# Nanobody substitutions against a fungal peptidyl-prolyl cis-trans isomerase

The site on this fungal peptidyl-prolyl cis-trans isomerase mixes flexible, charged side chains with polar and nonpolar ones, so a binder must compensate for displacing water from chemically unlike surfaces. All structures and binding outcomes below were computed, and none was measured in an assay.

Target: MDLPENWVIRHSRTYNKDYYFNTVTKESRWDAPIPPNDVERVRASHLLVKSKDSRRPSSWREEHITRTKEEALEILKEYQHKIESGQETLSALATHFSDCSSAKRGGDLGYFERGQMQKPFEDATFALQVGELSKPVWTDSGVHLILRTA

Starting nanobody: QVQLVESGGGLVQAGGSLRLSCAASGLDADNAIVAWFRRAPGKEREFVAAIETFIDSTYYADSVKGRFTISRDHAKNTVSLQMNSLRPEDTAVYYCAATDNVIDFDPGDEGEYSYWGQGTRVTVSA

A model of the two together, with the target as the first chain:
């Protein structure tokens, strides 16, 4: 059986059943992983600040978002400063302040390929090194900070 | 091409249980949001539950919290809805829906979902 790179078979004592484990990503699966197509994937977390001009100017934090794009950018830059200075992590700030429902997961969006995200988000993320925080990135959803995590 | 196929619908007595499944093909399930919506006779389609499949994060309509459980079936790129303590008002056609847009989604907004199944009928008798 051909397992994709970095996948091994392990045994769950709890379920008395073998599973597949990725030694790099730490992902576990009960079924055999599909061999990856030959496309690059990245993993990222983000923090989104919406404005009144966002495609959906509401979020779990605020039913009617009224701030301007300029105000949203200023807010995001304050978060950027806190992250870059080491005062906060993106995950902690996103959990409390991101206008995306991924706030529930500290902003984690998981793995994605090109073609899966809004283009400006995709381009910014694929240009980052692992561990690197983006500059502010605009999409139709609002303004983001993006941290590439894999 | 993405296809979603529901199964598991049927007739069940009130208080009973039913398990729906949604099989997906042509969709990268590791980067998707999969949801169940339902349409009761004479009603608008409404949100039931959603799951972000790569980390199993879940969302529920208030009317089904504590009774329904959405989960990813590890076996074959499928998502299941376990429906317990069923009531006559749960009678509906249940639709599987999916999107690969994981940024800024509203799990309860049917407009967020690009792909839809044909539906499976659930009837709960008194």

Numbering is sequential along each chain and follows no antibody scheme. Each candidate was built on the running best, initially the starting nanobody, and compared with it.

## D100S and I103Y

D100S with I103Y, both in CDR3, ranked about level and was not kept. Binder Ile103 had rested against target Leu109, Met117 and Phe121. In a shifted pose, tyrosine left Leu109, reached target residues including His46 and His144, and hydrogen-bonded to the target's Gln118 backbone. Binder position 100 stayed peripheral, and the broader contact brought no net gain.

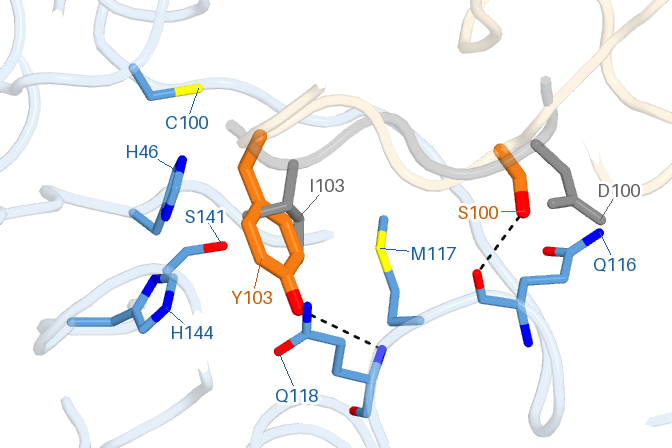
I103Y and D100S near target His46, Met117 and Gln118, with old side chains gray, new ones orange and target residues blue. Only one of the repeated predictions is pictured each time, with dashes for its possible hydrogen bonds; the text counts only contacts that most of the models share.

## I55L and D104F

I55L in CDR2 with D104F in CDR3 was strongly disfavored by the calculation. Binder Ile55 had touched target Arg105, while binder Asp104 had formed salt bridges with target Lys50, Arg55 and Arg56. No reliable pose emerged, but losing that charge probably mattered more than exchanging similar aliphatic groups.

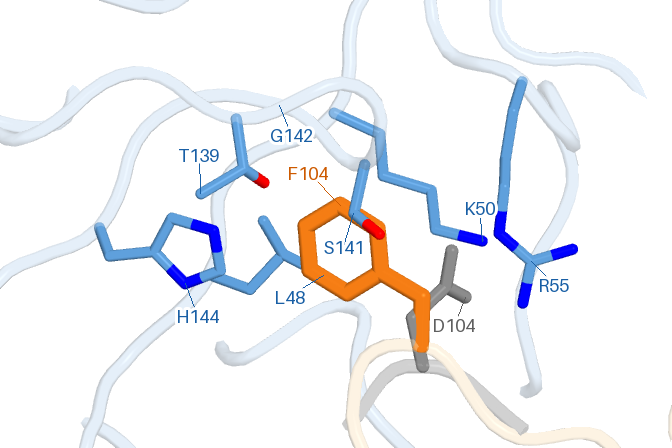
D104F overlaid on the earlier pose, near target Lys50, Arg55 and Ser141.

## F54Y and Y59S

The CDR2 pair F54Y and Y59S underperformed in silico. Binder Phe54 had lain against target Leu109 and Gly110, and binder Tyr59 had grazed target Ser101, Lys104 and Arg105. Burying a hydroxyl or removing a ring could have been costly, but the new pose was uncertain.

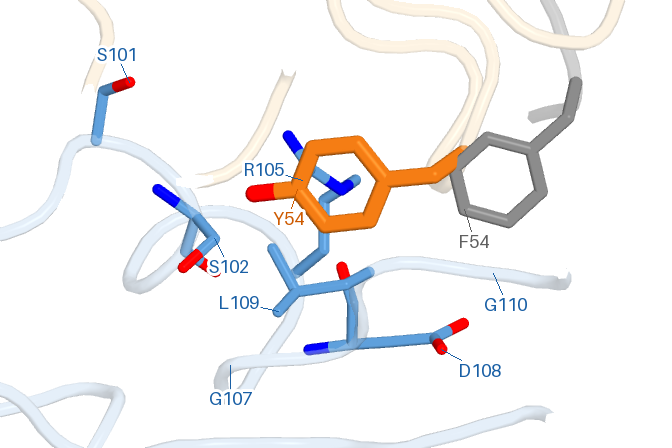
F54Y overlaid on the earlier pose, near target Leu109 and Gly110.

## T58P and D104R

T58P in CDR2 with D104R ranked far worse and could not be placed reliably. Arginine at binder position 104 was plausibly repelled by the aspartate's basic partners. Binder Thr58 had only brushed target Lys104, although proline may have strained the backbone.

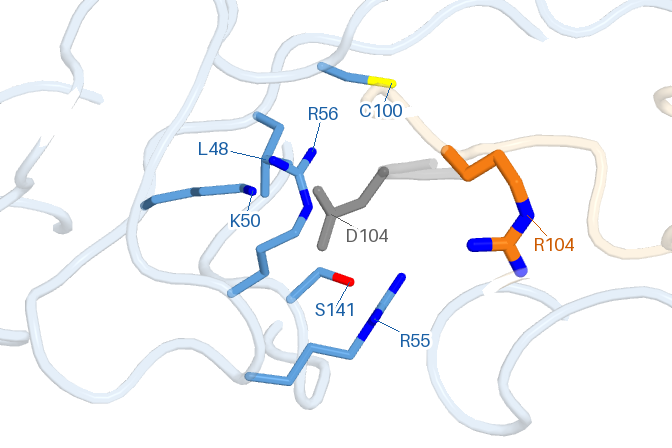
D104R overlaid on the earlier pose, near target Lys50, Arg55 and Arg56.

## N31D and E52L

N31D in CDR1 with E52L in CDR2 was expected to hurt. Binder Asn31 had hydrogen-bonded to target Gln116, and binder Glu52 had paired with target Arg105. The new geometry was unresolved, but leucine's inability to form that salt bridge may have contributed.

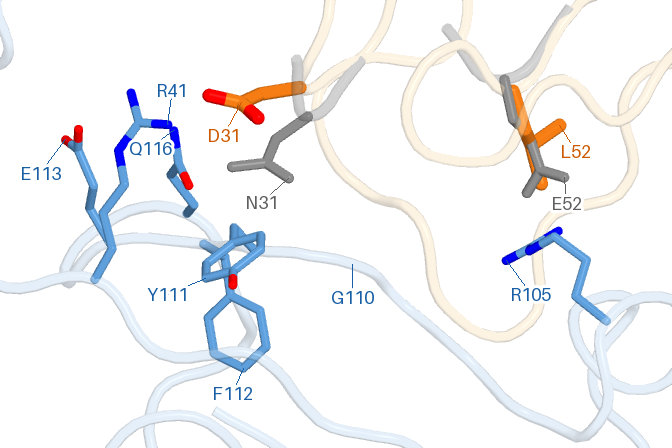
N31D and E52L overlaid on the earlier pose, near target Arg105 and Gln116.

## D104V and E112Y

The candidate carrying D104V and E112Y in CDR3 was expected to be a weaker binder. Both original carboxylates had paired with target Arg55 and Arg56. Neutral replacements presumably left those charges less well compensated, though no dependable pose showed this.

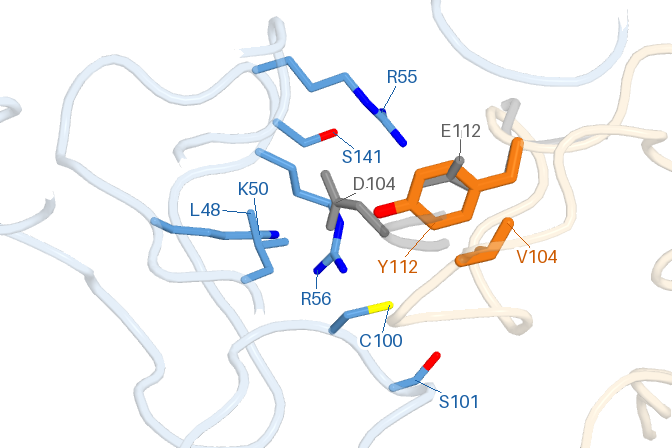
D104V and E112Y overlaid on the earlier pose, near target Arg55 and Arg56.

## S57T and I103F

S57T in CDR2 with I103F ranked worse, and its placement was uncertain. Binder Ser57 had contacted target Arg105, and binder Ile103 had occupied the nonpolar pocket around target Met117. Ring size alone seems an inadequate explanation, since tyrosine had been accommodated there.

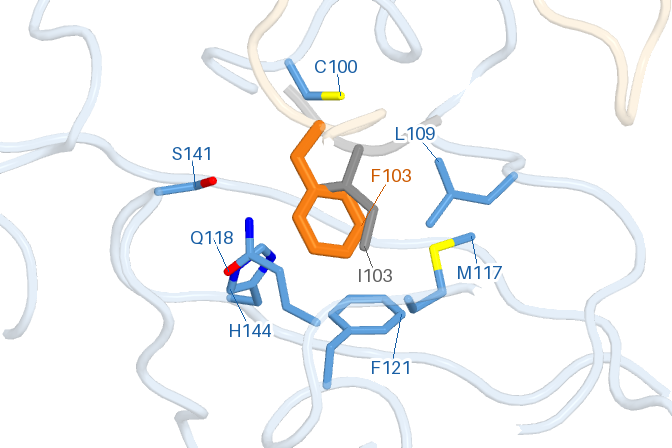
I103F near target Leu109, Met117 and Phe121.

## D28E and V102P

D28E in CDR1 with V102P in CDR3 left the ranking essentially unchanged and was not retained. Binder Glu28 escaped the like charge of target Glu113 but lost the hydrogen bond to target Gln116. Proline loosened contact with target Met117, while binder Asp106 gained a salt bridge to target Arg56. These changes may have cancelled.

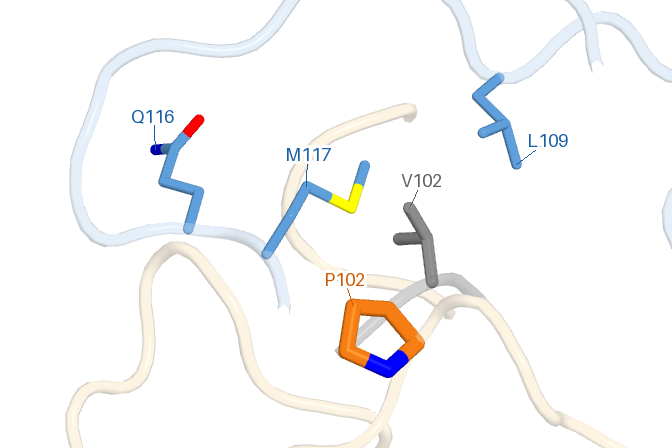
V102P near target Leu109, Gln116 and Met117.

## N31W and D104E

N31W with D104E performed comparably in silico, so the running best stood. In a shifted pose, tryptophan lay against target Phe112, Gln116 and Met117. Glutamate still engaged target Arg55 and Ser141 but lost the salt bridges to Lys50 and Arg56. Added packing may have offset the poorer charge pairing.

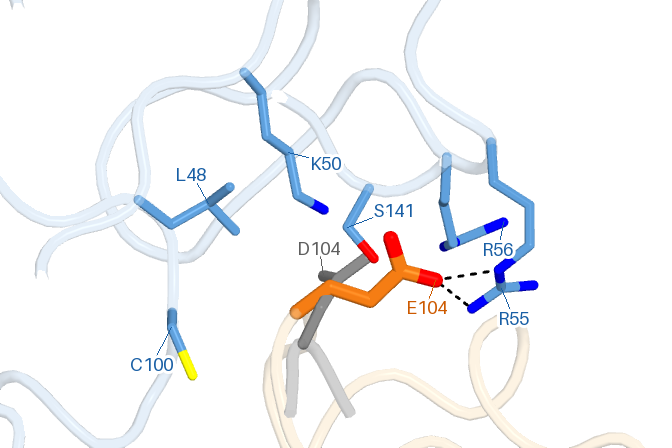
D104E near target Lys50, Arg55, Arg56 and Ser141.

## I103R and D106E

The calculation strongly disfavored I103R with D106E, both in CDR3, and gave no trustworthy pose. Binder Asp106 had leaned on target Arg56, and glutamate preserved its charge. The likelier cost was introducing a cation where binder Ile103 had met nonpolar side chains.

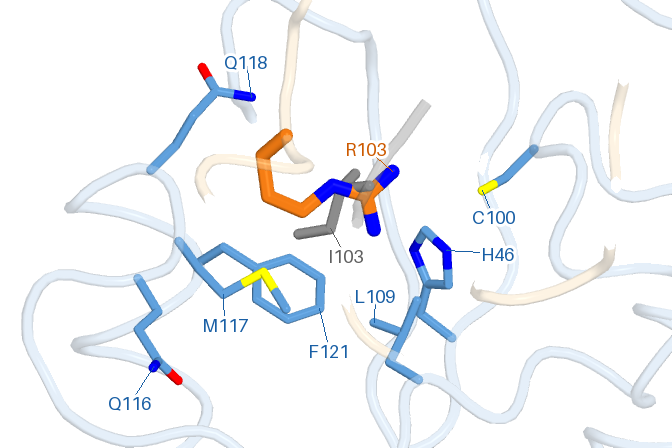
I103R near target Leu109, Met117 and Phe121.

## F54G and V102P

F54G with V102P ranked about the same and was not carried forward. The pose shifted, glycine gave up the packing against target Leu109 and Gly110, and proline made no steady contact. The contacts do not explain why these losses were tolerated.

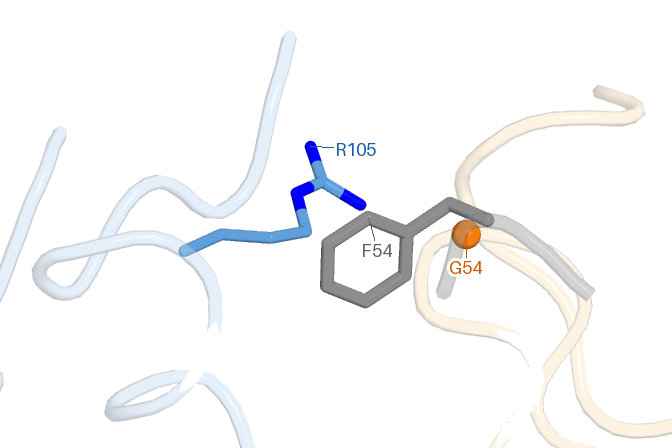
F54G near target Arg105, with the old binder overlaid on the new pose.

## N31S and D104Q

N31S with D104Q was expected to hurt considerably. No pose was reliable enough to show whether serine kept the hydrogen bond to target Gln116. Glutamine is polar but neutral, suggesting that hydrogen bonding could not replace the salt bridges of binder Asp104.

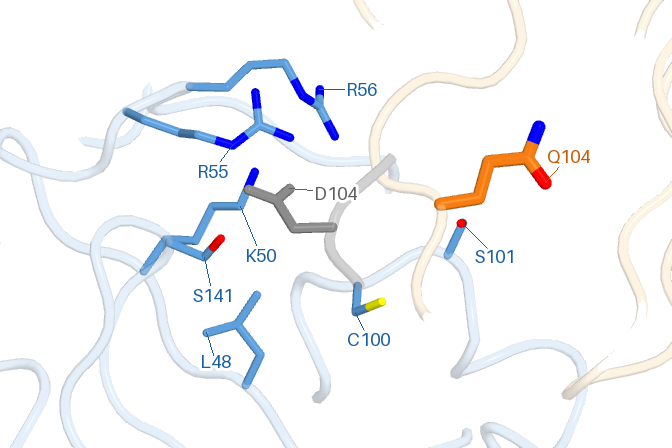
D104Q overlaid on the earlier pose, near target Lys50, Arg55 and Arg56.

## I103F and F105E

The CDR3 pair I103F and F105E was disfavored by the calculation. It altered the pocket residue and put a charge where binder Phe105 had rested on target Ser101. Without a settled pose, the cause remained unclear, and the starting nanobody stayed the running best.

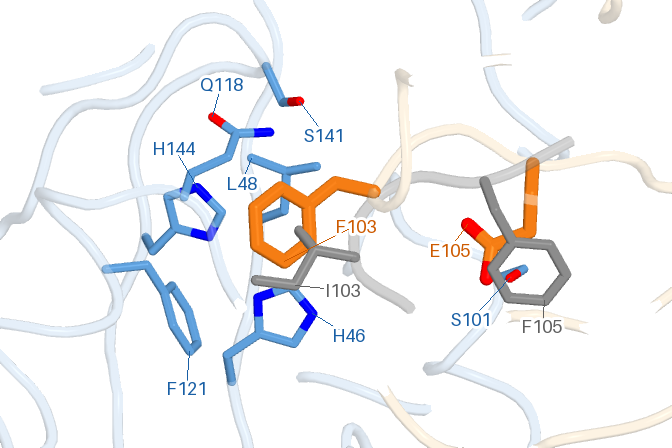
I103F and F105E near target His46, Ser101 and Phe121.

## F54L and D100Q

F54L with D100Q ranked far better and became the running best. Binder Leu54 kept contact with target Gly110 and exchanged target Leu109 for Arg105. Binder Gln100 settled against target Gln116, which aspartate had only skimmed. As the pose shifted, target Lys104 gained a salt bridge from binder Glu52 and hydrogen bonds from binder Ser57 and Tyr59. This CDR2 network may explain the gain, although neither substitution was tested alone.

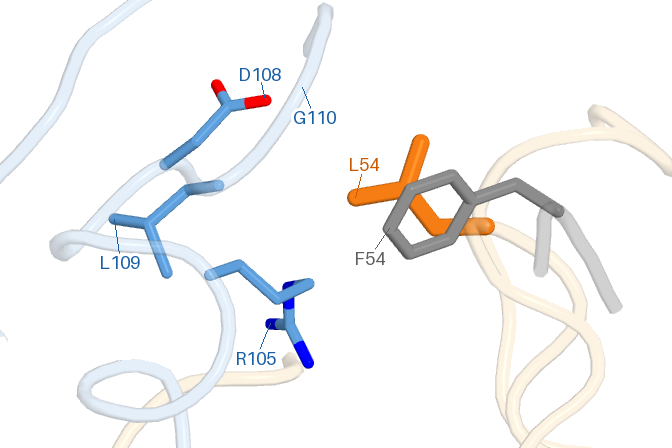
F54L near target Arg105, Leu109 and Gly110, with the old binder overlaid on the new pose.

## N101H and F105W

N101H with F105W, both in CDR3, underperformed markedly in silico and was dropped. Both positions had made only light contact. Histidine now met target Phe112, Gln116 and Met117, and binder Trp105 made a backbone hydrogen bond to target Arg56. However, the pose moved, separating binder Glu52 and Ser57 from target Lys104, and binder Gln100 from target Gln116. These losses apparently outweighed the local gains.

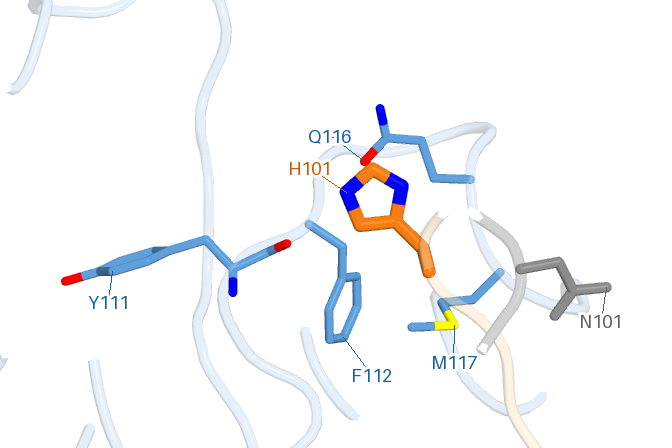
N101H near target Tyr111, Phe112, Gln116 and Met117, with the old binder overlaid on the new pose.

## I55D and E112D

I55D with E112D outperformed the running best in silico and replaced it. Binder Ile55 had merely rested against target Lys104 and Arg105, whereas aspartate formed a salt bridge with Arg105. Binder Asp112 paired with target Arg55 and Arg56, where glutamate had by then reached only Arg55. Binder Asp109 also gained a salt bridge to target Arg56. Better charge complementarity probably accounted for the joint benefit.

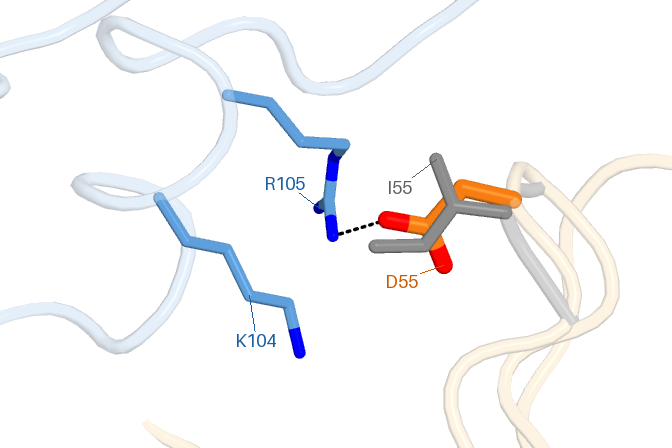
I55D near target Lys104 and Arg105.

## F54L, I55D, D100Q and E112D combined

The overall best design carried these substitutions, ranked far better than the start and had a confidently predicted interface.

Final nanobody: QVQLVESGGGLVQAGGSLRLSCAASGLDADNAIVAWFRRAPGKEREFVAAIETLDDSTYYADSVKGRFTISRDHAKNTVSLQMNSLRPEDTAVYYCAATQNVIDFDPGDEGDYSYWGQGTRVTVSA

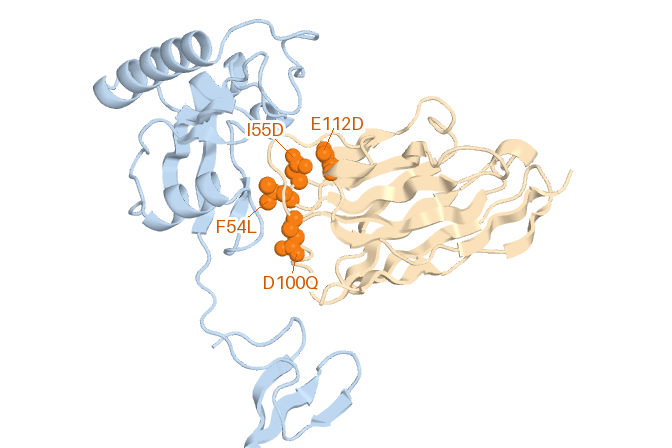
The whole final complex, with the target pale blue, the binder pale orange and side chains differing from the start as orange spheres.

The predictions favored a nonpolar anchor flanked by acids. In CDR3, binder Ile103 occupied the pocket of target His46, Leu109, Met117 and Phe121, while binder Asp104, Asp109 and Asp112 engaged the basic cluster of target Lys50, Arg55 and Arg56. In CDR2, the binder's acidic Glu52 and Asp55, hydroxyl-bearing Ser57 and Tyr59, and aliphatic Leu54 surrounded target Lys104 and Arg105. Neutral binder Gln100 lay against target Gln116.

Because substitutions came in pairs, individual preferences remain inferences. The predictions argued against removing the carboxylate at binder position 104, placing arginine or phenylalanine at binder position 103, and adding CDR3 bulk at the expense of the network around target Lys104.